# Tuning an antibody Fv against an NlpC/P60 protein

The starting design is an antibody Fv seated against a short helix and neighboring loops of an NlpC/P60 domain-containing protein from Candidatus Adlerbacteria.

Target: MHVVGGSMVKELLIERARACIGVSTYRRSATLAEAPKVFNCFRFTQWLWSSVEIQLPDHQLLYSRAVPVPFGDIDTADLVFVPRLEYSVAEDDFGHVGIATGMSTIIHATKWKNGVIEEPLSEFANRGCLGVRRIPEQYYCRP

Starting design: VH: EVQLVESGGGLIQPGGSLRLSCAASGLSITEMTVHWVRQAPGKGLEWVSVLNVLGIEQYADSVKGRFTISRNNSKNTLYLQMNSLRAEDTAIYYCARNFRNALDSWGQGTLVTVSS VL: DIQMTQSPSSVSASVGDRVTITCRASQGVDYRLAWYQQKPGKAPQLLIYAASRLQSGVPPRFSGSGSGTDFTLTITSLQPEDFASYYCQQSGNGATPTFGGGTKVEIK

All structures and binding outcomes here are computed predictions, not measurements. The prefixes H: and L: mark the antibody's heavy and light chains, each numbered sequentially; unprefixed residues belong to the target.

CDR-H2 rests H:Val53 and H:Leu54 against the helix (Leu121 to Arg127), while CDR-H3 forms backbone hydrogen bonds with Asn126 and Arg127. The light chain adds salt bridges to Lys113, Glu119 and Glu123. Each variant is compared with the parent sequence, the best design so far.

## 1. L:Tyr31Ile

With L:Tyr31Ile, predicted affinity decreases sharply. The CDR-L1 tyrosine lies against Trp112, and a branched aliphatic side chain may be a poor substitute for its flat ring. The variant cannot be placed reliably, so its contacts are unknown.

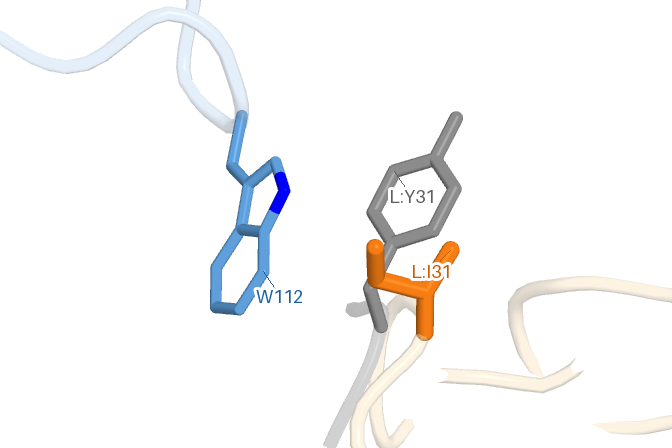
L:Tyr31Ile beside Trp112, with the old side chain gray, the new one orange and the target blue. Only one of the repeated predictions is pictured each time, with dashes for its possible hydrogen bonds; the text goes by what most predictions agree on, which may be fewer bonds.

## 2. L:Asp30Arg

L:Asp30Arg is a far poorer predicted binder. The CDR-L1 aspartate forms a salt bridge with Lys113. Arginine would turn that attraction into repulsion, a plausible cause, although there is no dependable model of the complex.

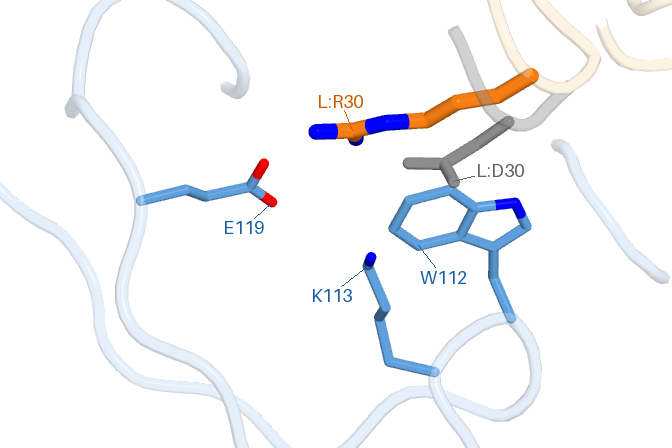
L:Asp30Arg with Trp112, Lys113 and Glu119.

## 3. H:Arg100Trp + L:Asn93Ser

H:Arg100Trp + L:Asn93Ser is predicted to bind much worse. In the parent sequence, H:Arg100 of CDR-H3 lies along Pro83 and Leu85 and pairs its backbone with that of Arg127, while the backbone of L:Asn93 in CDR-L3 bonds to Glu123. The variant's placement is uncertain, and neither change can be blamed individually.

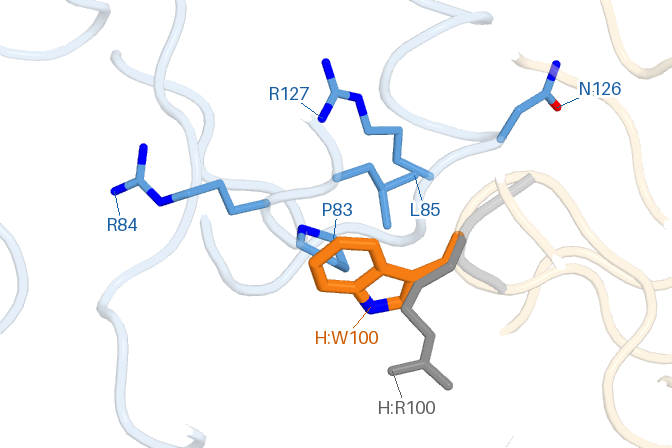
H:Arg100Trp laid onto the parent's pose, near Pro83, Leu85 and Arg127.

## 4. H:Phe99Tyr + L:Ala95Leu

Predicted affinity increases with H:Phe99Tyr + L:Ala95Leu, which becomes the parent sequence. Tyrosine keeps phenylalanine's contacts with Pro83 and Gly128, and leucine, like alanine, only grazes Glu123. Elsewhere, H:Asn101 gains a hydrogen bond to the Arg127 backbone, and H:Leu54 loses Ala125. The changed residues' own contacts do not explain the gain.

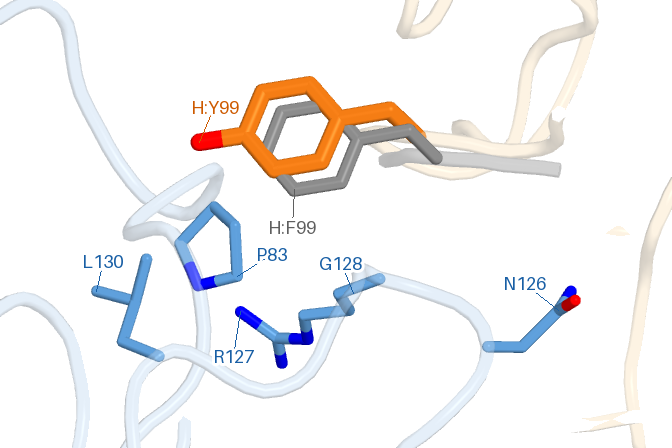
H:Phe99Tyr with Pro83, Gly128 and Leu130.

## 5. H:Asn101Phe

H:Asn101Phe gives a much poorer predicted binder. The CDR-H3 asparagine hydrogen-bonds to the backbones of Asn126 and Arg127. Phenylalanine removes its polar amide and adds bulk, which this parent sequence may not accommodate. No reliable structure is available to check this.

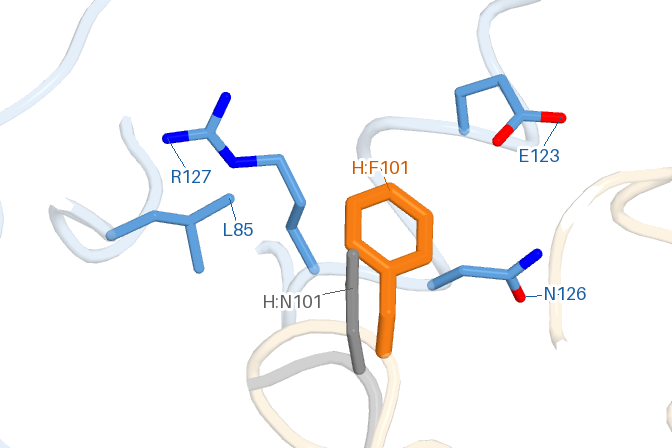
H:Asn101Phe among Leu85, Glu123, Asn126 and Arg127.

## 6. H:Arg100Tyr

H:Arg100Tyr greatly decreases predicted affinity and leaves the binding geometry unresolved. Both variants with a ring here have fared badly, suggesting that flexible arginine fits along Pro83 and Leu85, while keeping its backbone bond, more easily than a rigid aromatic does.

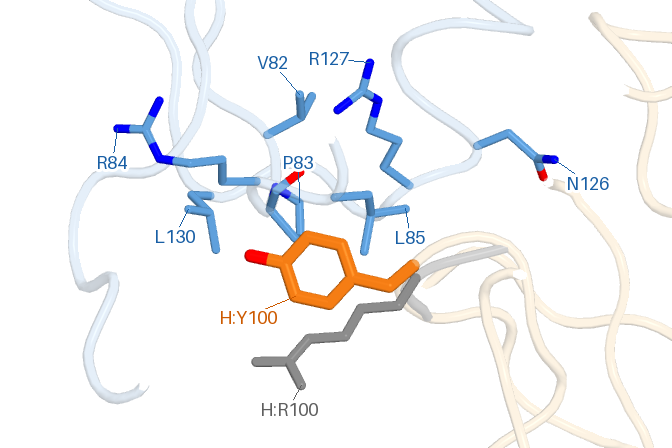
H:Arg100Tyr laid onto the parent's pose, near Pro83, Leu85 and Arg127.

## 7. L:Asn93His

The L:Asn93His variant is predicted to bind worse. Histidine loses the backbone bond to Glu123 and finds no lasting partner, and hydrogen bonds from H:Asn98 to Asn126 and H:Asn101 to Arg127 also disappear. New contacts elsewhere, including a bond from the L:Gly94 backbone to Asn126, apparently do not compensate.

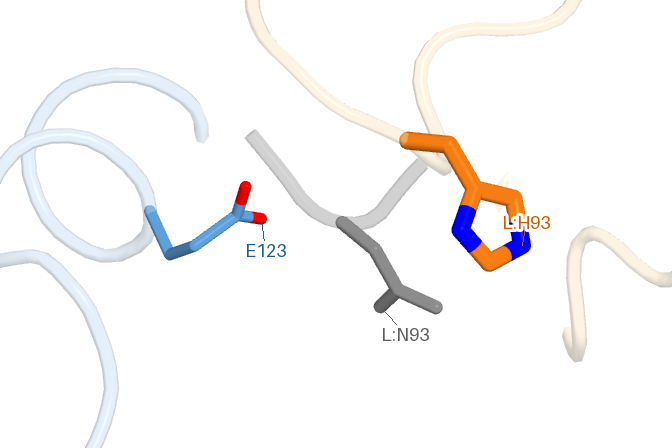
L:Asn93His beside Glu123.

## 8. H:Asn101Ser + L:Arg53Asn

For H:Asn101Ser + L:Arg53Asn, predicted affinity decreases steeply. Both original residues bond to the target's backbone, H:Asn101 at the helix end and L:Arg53, in CDR-L2, at Leu85. Shorter side chains may not reach as far, but the complex is uncertain and the two effects cannot be separated.

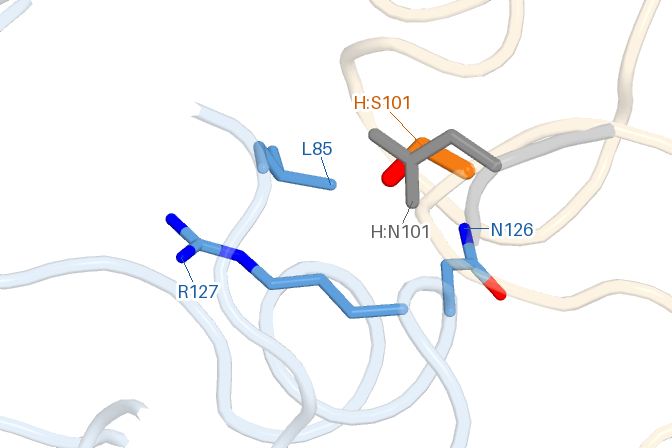
H:Asn101Ser with Leu85, Asn126 and Arg127.

## 9. L:Gly94Ser

L:Gly94Ser is a better predicted binder and is carried forward. This CDR-L3 position keeps its backbone bond to Glu123, while serine adds a side-chain bond to the same residue and touches Asn126. A small hydroxyl seems to suit this polar face of the helix, even though L:Arg32 loses its salt bridge to Glu123.

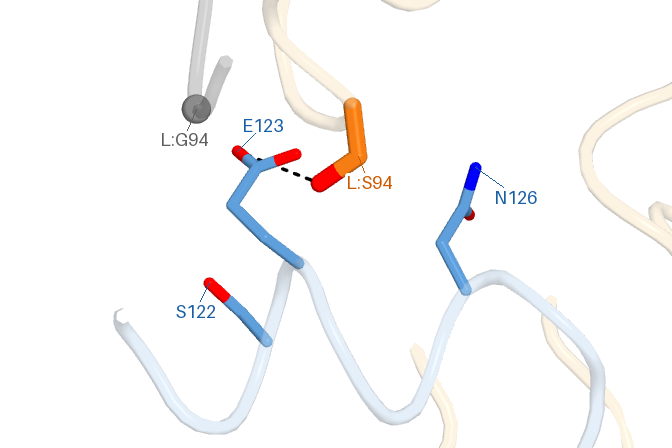
L:Gly94Ser near Ser122, Glu123 and Asn126, with the old binder laid onto the new pose.

## 10. H:Leu54Phe

H:Leu54Phe increases predicted affinity and joins the parent sequence. Leucine touches Leu121 and Ser122; phenylalanine reaches Phe71, Ile74, Leu121, Ala125 and Cys129. The larger ring probably covers this hydrophobic patch more fully. Meanwhile, H:Asn52 gains contacts with the helix and L:Arg32 regains Glu123, although CDR-H3 loses some hydrogen bonds.

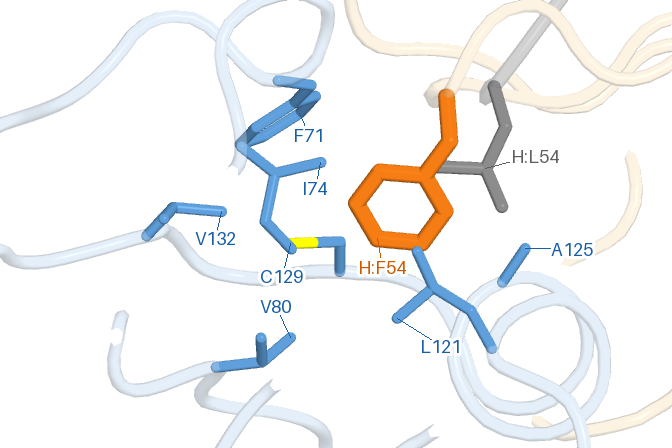
H:Leu54Phe among Phe71, Ile74, Leu121, Ala125 and Cys129.

## 11. H:Ile56Leu + H:Tyr99Phe + H:Asn101Phe + L:Arg32Lys

This combination is predicted to bind better and becomes the parent sequence. The restored H:Phe99 adds contact with Leu130. H:Phe101 keeps the backbone bond to Asn126 and extends to Leu85. L:Lys32 retains the salt bridge to Glu123 but not Glu119, and H:Leu56 remains at the fringe, near Ser122.

Added nonpolar contact may help, but no change can take sole credit. H:Asn101Phe alone was strongly unfavorable in variant 5, so its effect appears to depend on the surrounding sequence.

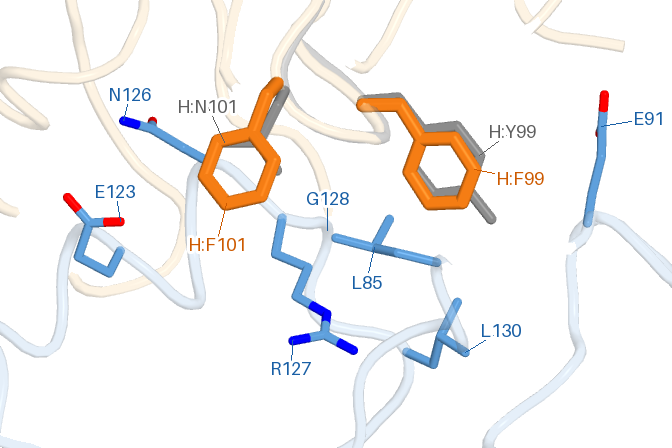
H:Tyr99Phe and H:Asn101Phe with Leu85, Asn126, Arg127 and Leu130.

## 12. H:Phe54Leu + H:Asn98Leu + L:Tyr31Phe + L:Thr96Ile

Together these changes make a far poorer predicted binder. H:Leu54 gives up Phe71, Ile74 and Cys129, and L:Phe31 keeps Trp112 but loses Leu85. H:Leu98 still touches Asn126, while L:Ile96, like threonine, makes no persistent contact. Uncovering the hydrophobic patch probably contributes, given variant 10, but may not explain the whole decline.

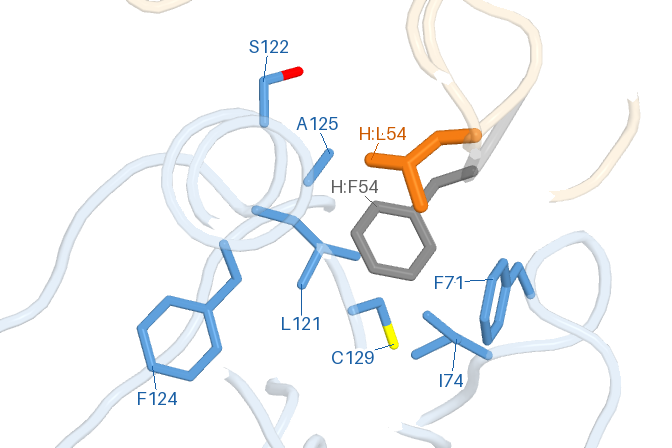
H:Phe54Leu with Phe71, Ile74, Leu121, Ala125 and Cys129.

## 13. H:Phe54Trp + H:Phe101Tyr

Predicted affinity is essentially unchanged by H:Phe54Trp + H:Phe101Tyr, so the parent sequence stays. Tryptophan additionally reaches Val80 and Val132 and bonds to the Leu121 backbone, while tyrosine bonds to Glu123. These extra contacts bring no clear benefit, perhaps because burying polar groups costs them their bonds to water.

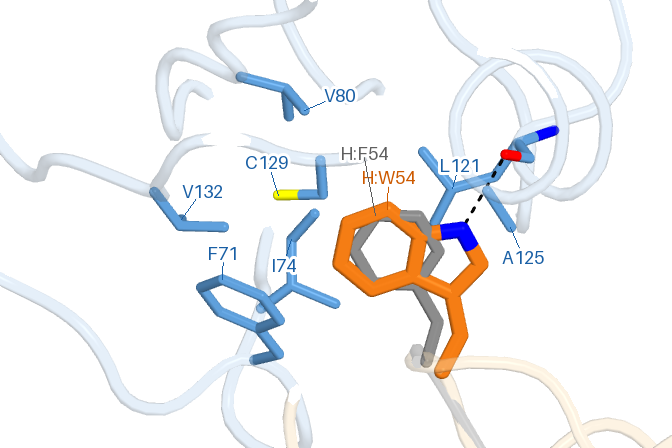
H:Phe54Trp with Phe71, Val80, Leu121 and Val132.

## 14. H:Thr30Trp + H:Phe99Ile + L:Arg53Leu + L:Ser94Gln

This variant is predicted to bind worse. H:Ile99 keeps Pro83 but loses Gly128 and Leu130. L:Gln94 trades serine's bonds to Ser122 and Asn126 for a backbone bond to Glu123 and contact with Pro120. L:Leu53 adds Leu85, H:Trp30 only brushes Phe71, and H:Arg100 gains bonds to the target's backbone. The losses at H:Ile99 and L:Gln94 may outweigh these gains, though neither change is isolated.

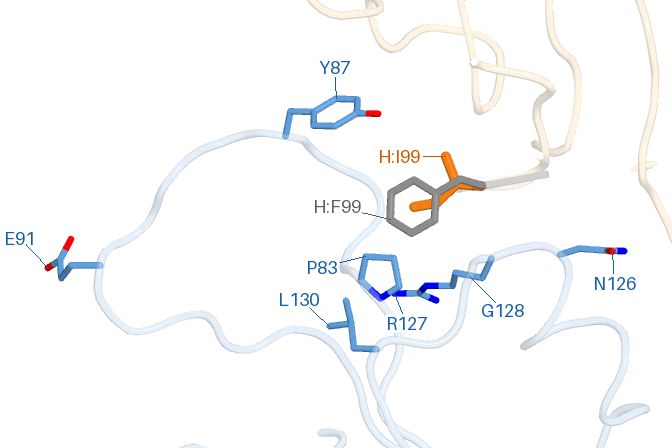
H:Phe99Ile with Pro83, Gly128 and Leu130.

## The resulting design

Variant 11 is the best overall and is predicted to bind far better than the start. It carries H:Leu54Phe + H:Ile56Leu + H:Asn101Phe + L:Arg32Lys + L:Gly94Ser + L:Ala95Leu.

Final design: VH: EVQLVESGGGLIQPGGSLRLSCAASGLSITEMTVHWVRQAPGKGLEWVSVLNVFGLEQYADSVKGRFTISRNNSKNTLYLQMNSLRAEDTAIYYCARNFRFALDSWGQGTLVTVSS VL: DIQMTQSPSSVSASVGDRVTITCRASQGVDYKLAWYQQKPGKAPQLLIYAASRLQSGVPPRFSGSGSGTDFTLTITSLQPEDFASYYCQQSGNSLTPTFGGGTKVEIK

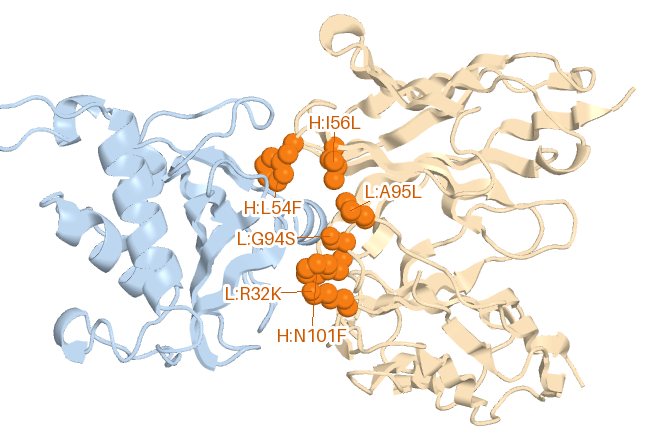
The final complex, with the target pale blue, the binder pale orange and side chains that differ from the start as orange spheres.

## What this target wants

The predictions favor an aromatic ring at H:54 for the hydrophobic patch around Phe71 and Leu121, and a small hydrogen-bonding serine at L:94 for the helix's polar face. In CDR-H3, they favor arginine at H:100 and preserved backbone bonds to Asn126 and Arg127, with phenylalanine or tyrosine at H:99. A ring at H:101 suits only some sequence contexts. In CDR-L1, they favor L:Asp30 opposite Lys113 and L:Tyr31 against Trp112, and every parent sequence keeps a positive charge at L:32.

The changes to avoid, by these predictions, are charge reversal at L:30, isoleucine at L:31, histidine at L:93 and bulky aromatics at H:100.